Designing a minibinder against a DUF1048 domain-containing protein

The target is a DUF1048 domain-containing protein from Nocardioidaceae, or possibly one domain of it: MPKWREEKKRYKQYKARKAQLPASYGETIDAVERYALRFGPATGESVVAMLEELIEIIEKGQKDNVTVREIVGDDPVRFADELLKRYPTNPWAAKEQQRLADTVNHVARSEA

The starting design is a helical minibinder of 70 residues: SERERRARLIRRLRRALRRYLRRHGLGGKTPEEVESIVAKMIPYLLVNGLEDPDDVTDDDIEEAIEEALA

Here is the predicted structure of the unmutated complex.
Amino acid sequence: MPKWREEKKRYKQYKARKAQLPASYGETIDAVERYALRFGPATGESVVAMLEELIEIIEKGQKDNVTVREIVGDDPVRFADELLKRYPTNPWAAKEQQRLADTVNHVARSEA
Amino acid sequence: SERERRARLIRRLRRALRRYLRRHGLGGKTPEEVESIVAKMIPYLLVNGLEDPDDVTDDDIEEAIEEALA
Repeated sequence: MPKWREEKKRYKQYKARKAQLPASYGETIDAVERYALRFGPATGESVVAMLEELIEIIEKGQKDNVTVREIVGDDPVRFADELLKRYPTNPWAAKEQQRLADTVNHVARSEA
Repeated sequence: SERERRARLIRRLRRALRRYLRRHGLGGKTPEEVESIVAKMIPYLLVNGLEDPDDVTDDDIEEAIEEALA
């Protein structure tokens, strides 16, 4: 299956999952989307993965009767920013981030 | 910059969405509602392989609008 067909299927499933949530949880997801997608992932894989993590967090909280406030915390911008950090905004940046991490890890092992 | 390209895409999507809403008699949406619809258009374009904003056509945008409103 081509990569973009799988991503399209996952996105469709994400939308169906969001529609099943109680209104307050769905509205919370929509608010995070409005913020995150302005700055966020520029590939199909990254955007779907980010949205899947978001809804997994919210679904778990809803299932456990955790309020929206408790799931997101007192700083919703920080919640969204921490989510965004886990999903690169472009492939080149992600590759350079990995190169930095690899280089420092190598140097650190040489110090031991 | 990618941030500039994303901002330009969002402005284009918003403008196209406002034209679409007017043309189809779907006025009366708040600015927040408009931004929510624009935000939903972005992942739709990306998962359909339109990762370069320069490849996005007006037909792609109309399709994304219709999907976001569905």

The site on the target takes in a helical face running from Glu7 to Lys18, a second helix bearing Arg34 and Leu37, the loop from Arg38 to Thr43, and the helix that follows it. The binder meets this surface mainly with its first two helices. All complexes described here are computer models, and the binding outcomes are predicted from them, not measured. Each candidate carries one mutation in the binder and is compared with the template, the best design up to that point.

The first candidate carries Leu46Lys, in helix 2, and the predicted effect is strongly negative. Leu46 rests against target Ala42, Thr43 and Val47, whereas the lysine version cannot be placed on the target with confidence. These small, largely nonpolar neighbours offer no counter-charge, so burying a lysine among them is probably costly.

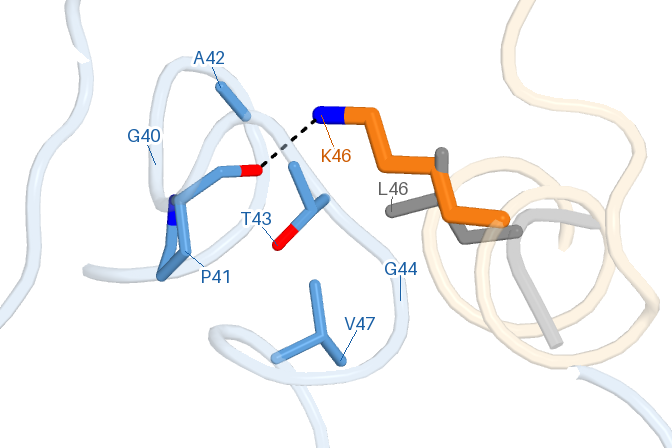
Leu46Lys is shown beside target Ala42, Thr43 and Val47, with the old side chain in gray, the new one in orange and the target's residues in blue. Dashes in these pictures mark polar contacts in a single prediction; the description keeps to bonds found in a majority of the models.

Glu67Gln, in helix 3, leaves the score about level. The glutamate's salt bridge to target Lys15 becomes a hydrogen bond, and binder Lys40 picks up a salt bridge with target Asp30. Either a neutral partner serves Lys15 adequately or the new pair makes up the difference. The template keeps Glu67.

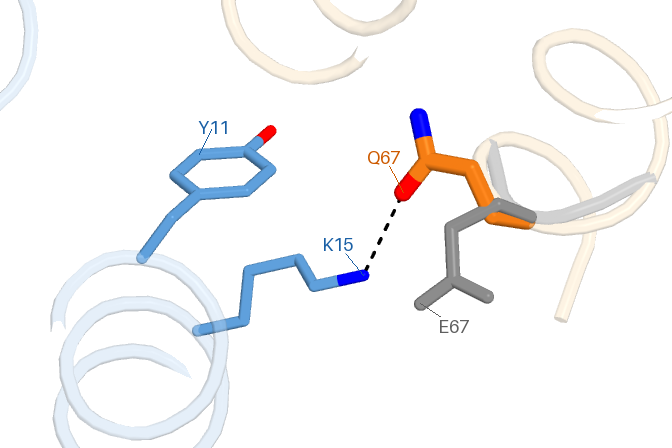
Glu67Gln is shown with target Tyr11 and Lys15, the old binder laid onto the new pose.

With Glu51His, in the loop after helix 2, the modelled interface deteriorates. Glu51 touches target Thr43 and hydrogen-bonds to the backbone of Gly44, while lying close to the like charge of target Glu7. Histidine keeps both contacts and removes the apparent repulsion, so the contacts do not account for the decline.

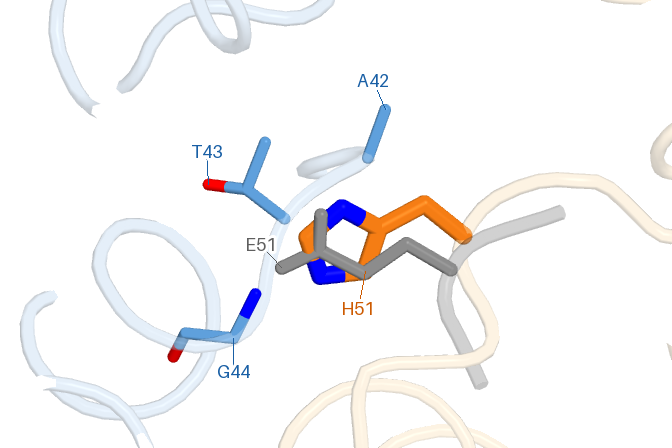
Glu51His is shown next to target Ala42, Thr43 and Gly44.

Glu51Lys is also inferior by the score. A positive charge could in principle pair with target Glu7, but the lysine finds no lasting partner and gives up the contacts with target Thr43 and Gly44. A carboxylate may suit the start of the target helix, where backbone NH groups are typically exposed, better than either replacement. Glu51 stays.

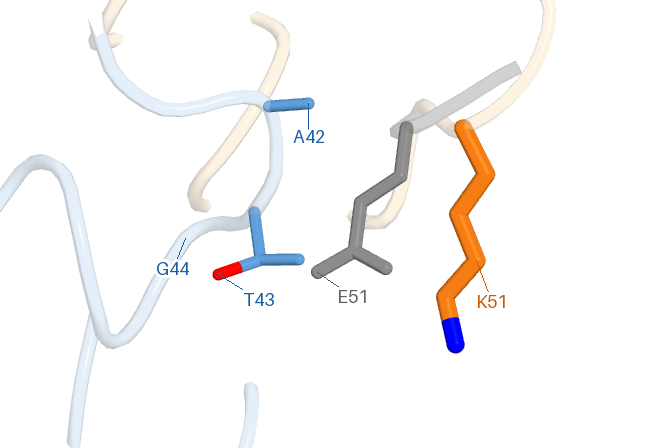
Glu51Lys is shown next to target Ala42, Thr43 and Gly44.

Arg6Glu, in helix 1, has a large negative predicted effect. Arg6 hydrogen-bonds to the backbone of target Leu37 and Pro41, and with glutamate there is no reliable model of the complex. Arginine can donate hydrogen bonds to backbone carbonyls, while a shorter, negatively charged glutamate cannot, which likely explains the loss.

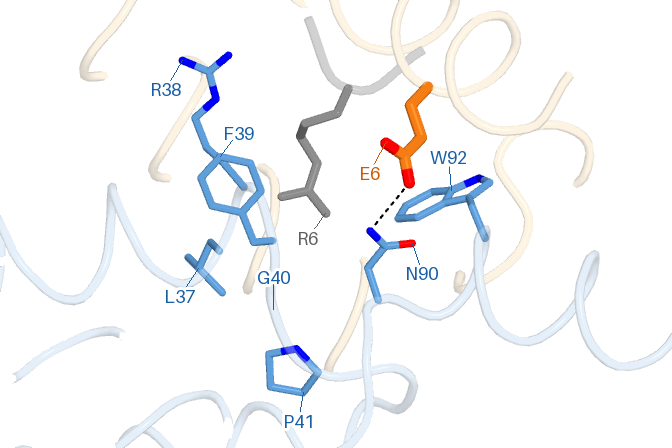
Arg6Glu is shown against the target segment from Leu37 to Pro41, with Asn90 and Trp92.

The candidate with Glu2Tyr, near the start of helix 1, is superior by the score. Glu2 has no consistent contact with the target, but the tyrosine lies against target Ala42 and Pro91. Binder Arg6 adds a hydrogen bond to the backbone of target Arg38, although binder Glu35 loses its salt bridge to that residue. The ring seems to extend the interface over nonpolar surface that glutamate leaves unused. This candidate becomes the template.

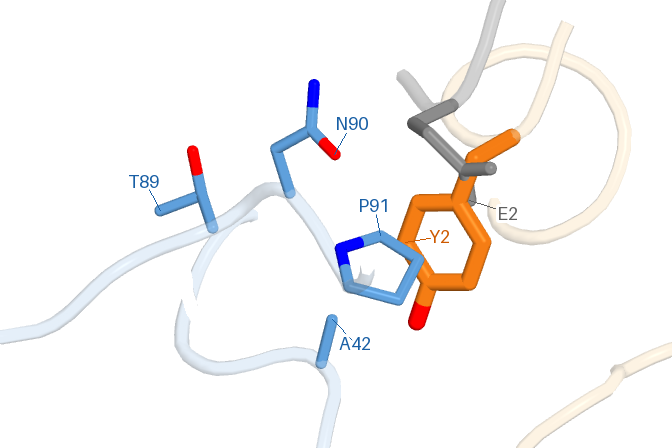
Glu2Tyr is shown with target Ala42, Thr89, Asn90 and Pro91.

On this template, Leu46Arg makes the modelled interface deteriorate sharply. Leucine's fit against target Ala42, Thr43 and Val47 gives way to a complex with no dependable arrangement. As with lysine, a long charged side chain appears to be a poor match for this patch.

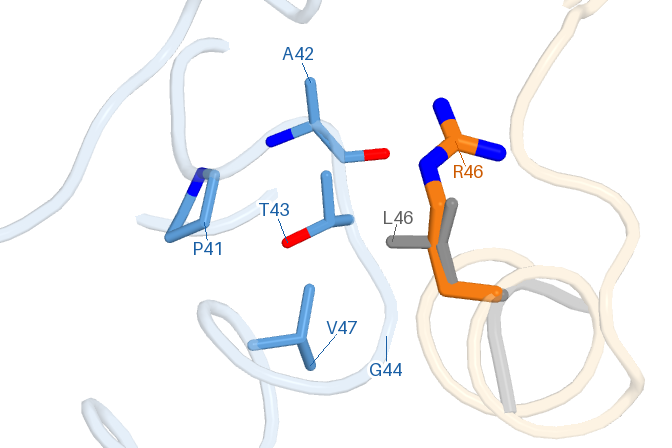
Leu46Arg is shown among target Pro41, Ala42, Thr43, Gly44 and Val47.

For Arg6Asn the predicted effect is heavily negative. The arginine's hydrogen bonds to the backbone of target Leu37, Arg38 and Pro41 disappear, and asparagine only grazes Arg38. Binder Ser36 also loses contact with target Arg34. Asparagine is neutral and can donate hydrogen bonds, so avoiding a negative charge is not enough here. The position probably needs arginine's reach and multiple donors.

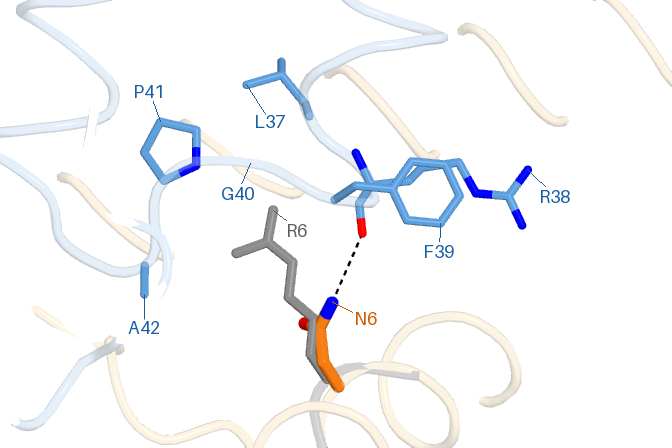
Arg6Asn is shown against the target segment from Leu37 to Ala42.

Tyr44Ile, in helix 2, has an essentially neutral predicted effect. The tyrosine only brushes target Tyr11, while isoleucine sits more firmly against it. That closer nonpolar contact brings no evident benefit, which suggests a peripheral position, and the template retains Tyr44.

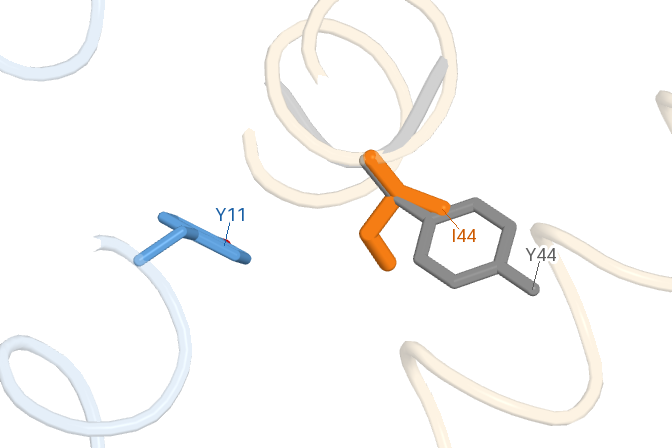
Tyr44Ile is shown beside target Tyr11.

After Val47Tyr, also in helix 2, the modelled interface is about as good as before. Valine contacts target Glu7, Lys8 and Tyr11, and the tyrosine keeps only the last two. Binder Asn48 loses its hydrogen bond and packing with target Lys8, and binder Pro43 leaves target Leu51. Meanwhile binder Tyr2 reaches target Thr89, and binder Arg6 settles against target Gly40. The larger ring seems to redistribute contacts without net gain, and it is not carried forward.

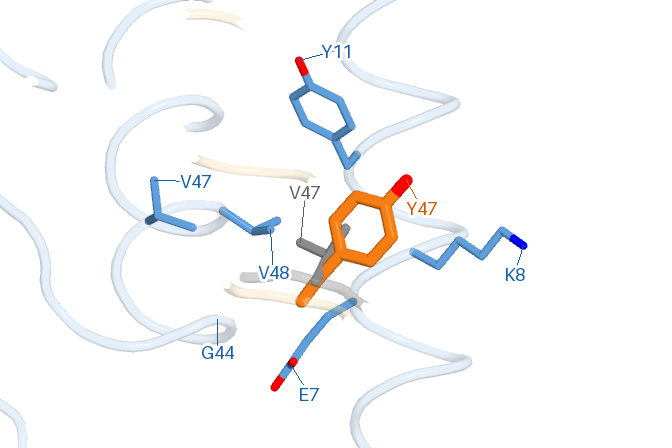
Val47Tyr is shown with target Glu7, Lys8, Tyr11, Gly44, Val47 and Val48.

Glu32Thr, early in helix 2, improves the modelled interface. Glu32 both packs against target Arg34 and forms a salt bridge with it. Threonine keeps only the packing, and binder Glu35 now also leans on Arg34. An exposed salt bridge often contributes little because water competes for both charges, and the shorter side chain may let the helix fit around the arginine more snugly. Thr32 joins Tyr2 in the template.

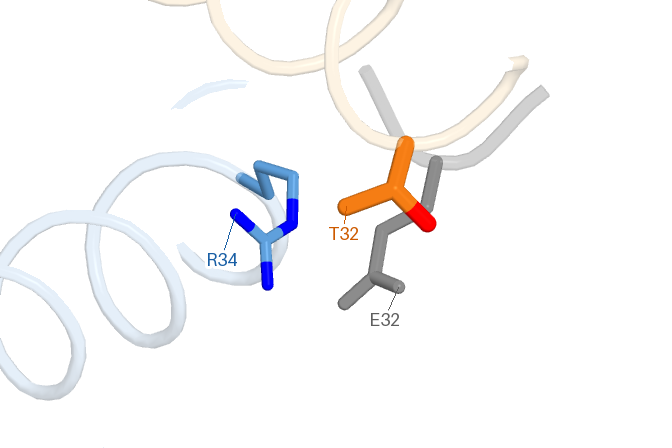
Glu32Thr is shown beside target Arg34.

The predicted effect of Ile42Phe, in the middle of helix 2, is positive. Both side chains rest on target Leu37, so the contact changes lie elsewhere. Binder Arg3 now meets target Phe39, and binder Arg6 gains a hydrogen bond to the backbone of target Ala36 and packs against target Arg38. In exchange, binder Pro43 loses touch with target Leu37 and Leu51, and binder Glu51 loses a salt bridge that it makes with target Lys95 in the template. The bulkier ring may shift the binder so that helix 1 sits better on the target loop. The template takes on Phe42.

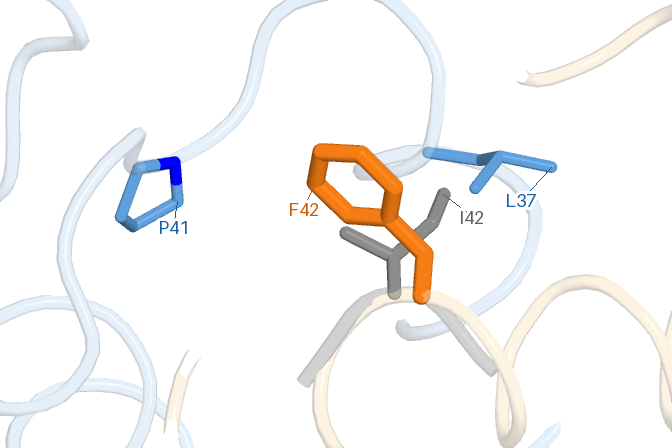
Ile42Phe is shown with target Leu37 and Pro41.

Leu46Asn is far inferior by the score. Once again the contacts with target Ala42, Thr43 and Val47 are replaced by an uncertain placement of the binder. Asparagine is uncharged and close to leucine in size, so charge and length alone cannot explain the results at this position. The common factor in all three replacements is polarity, which points to a need for a hydrophobic side chain.

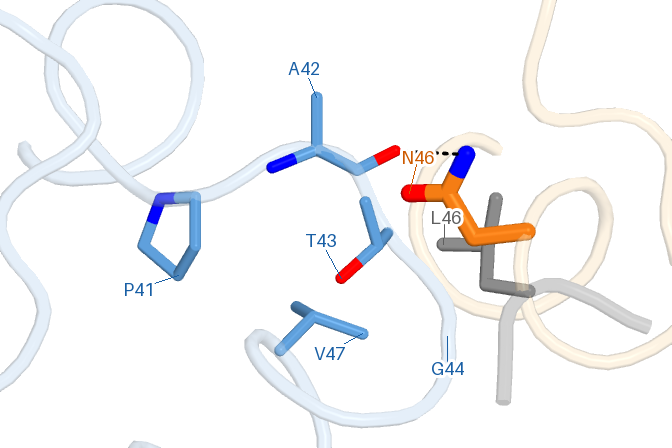
Leu46Asn is shown among target Pro41, Ala42, Thr43, Gly44 and Val47.

Pro43Ile, in helix 2, makes little difference to the score. Proline touches target Tyr11 and Val47, and isoleucine adds target Glu33 and Leu51. Binder Ser36, Lys40 and Val47 gain contacts with target Arg34, Asp30 and Val48, respectively. However, binder Ala39 parts from target Arg34, and target Tyr11 loses both its hydrogen bond to the backbone of binder Lys40 and its contact with binder Tyr44. The gains and losses may simply cancel.

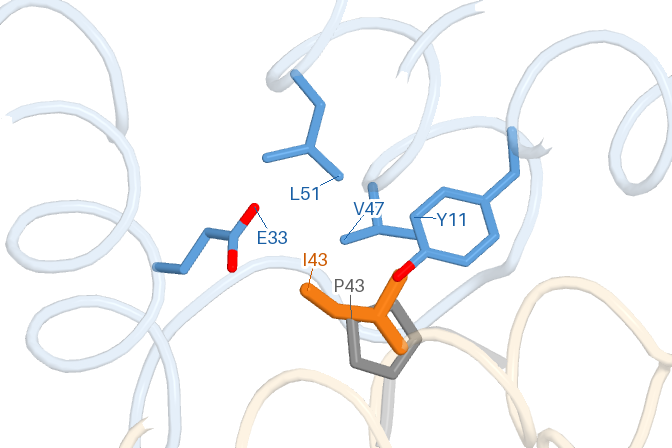
Pro43Ile is shown with target Tyr11, Glu33, Val47 and Leu51.

With Pro43Ser, the modelled interface likewise holds roughly steady. Serine keeps the contact with target Tyr11 but not with target Val47, and binder Ser36 takes the place of binder Ala39 against target Arg34. Since a small polar residue and a larger hydrophobic one both do about as well as proline, the position appears tolerant. Pro43 remains in the template.

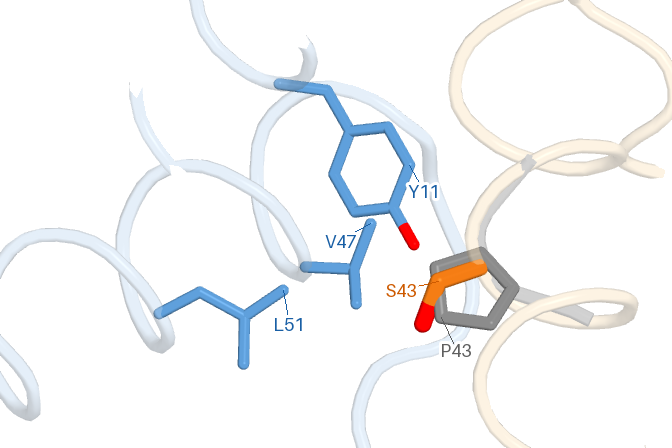
Pro43Ser is shown with target Tyr11, Val47 and Leu51.

Arg6Glu is now made on the template carrying Tyr2, Thr32 and Phe42, and its predicted effect is severely negative. Here Arg6 hydrogen-bonds to the backbone of target Ala36, Leu37, Arg38, Gly40 and Pro41, and packs against Arg38 and Gly40. Glutamate again yields no trustworthy complex. The mutations adopted since the start do not compensate, which supports reading this arginine as an anchor.

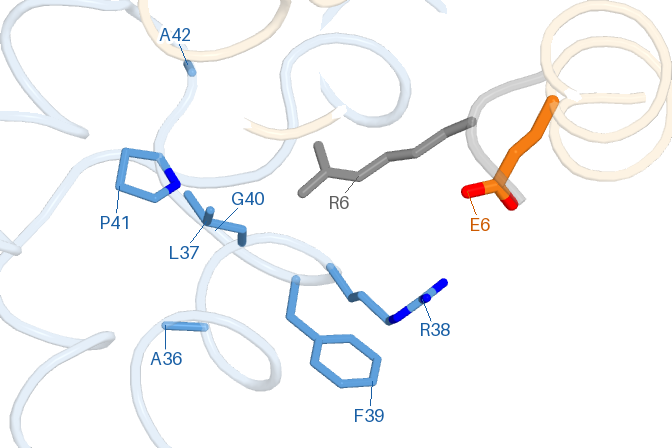
Arg6Glu is shown against the target segment from Ala36 to Ala42.

Under Ile10Ala, in helix 1, the modelled interface deteriorates greatly. Isoleucine lies against target Leu37 and Arg38, while alanine scarcely reaches Arg38. Binder Arg6 loses its hydrogen bonds to target Ala36 and Gly40, binder Ala7 comes away from target Arg38, and binder Arg14 moves near that residue's like charge. New contacts from binder Ser36 to target Arg34 and from binder Pro43 to target Leu37 do not offset this. Ile10 probably supplies hydrophobic packing and also helps hold Arg6, one turn away, in position. It is retained.

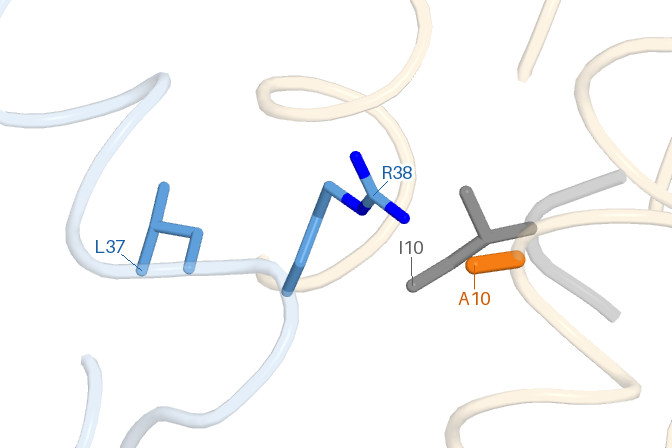
Ile10Ala is shown with target Leu37 and Arg38.

The best design overall combines Glu2Tyr, Glu32Thr and Ile42Phe. It is far superior to the starting design by the score, and its interface is predicted with confidence. Its sequence is: SYRERRARLIRRLRRALRRYLRRHGLGGKTPTEVESIVAKMFPYLLVNGLEDPDDVTDDDIEEAIEEALA

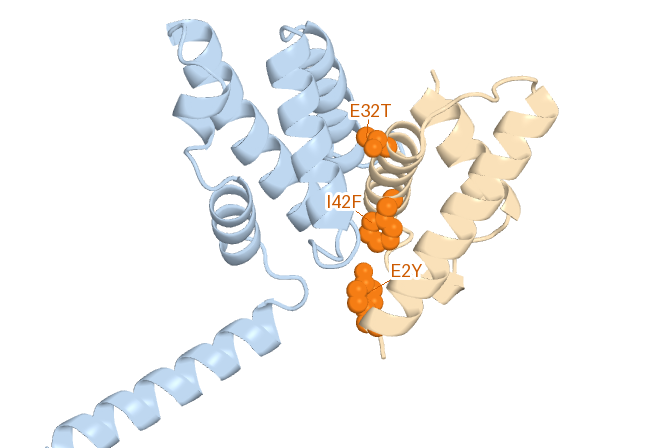
The whole final complex is shown with the target in pale blue, the binder in pale orange and the side chains that differ from the start as orange spheres.

Against this target, the predictions favor a binder built around three positions. Arg6 supplies a long hydrogen-bond donor to the target backbone between Ala36 and Pro41, Ile10 puts hydrophobic bulk against target Leu37 and Arg38, and Leu46 covers the patch formed by target Ala42, Thr43 and Val47. Around these, they favor an aromatic ring at binder position 2, which ends up against target Ala42 and Thr89, a phenylalanine at 42 over target Leu37, and a compact threonine at 32 beside target Arg34. Binder positions 43, 44, 47 and 67 accept the replacements tried with little predicted change.

The changes to avoid, by these predictions, are a charged or polar residue at binder position 46, glutamate or asparagine at 6, and trimming 10 to alanine. Glutamate is also preferred to histidine or lysine at 51, despite the nearby target Glu7. Overall, the models favor well-fitted nonpolar packing and hydrogen bonds to the target's loop backbone over pairing up every surface charge.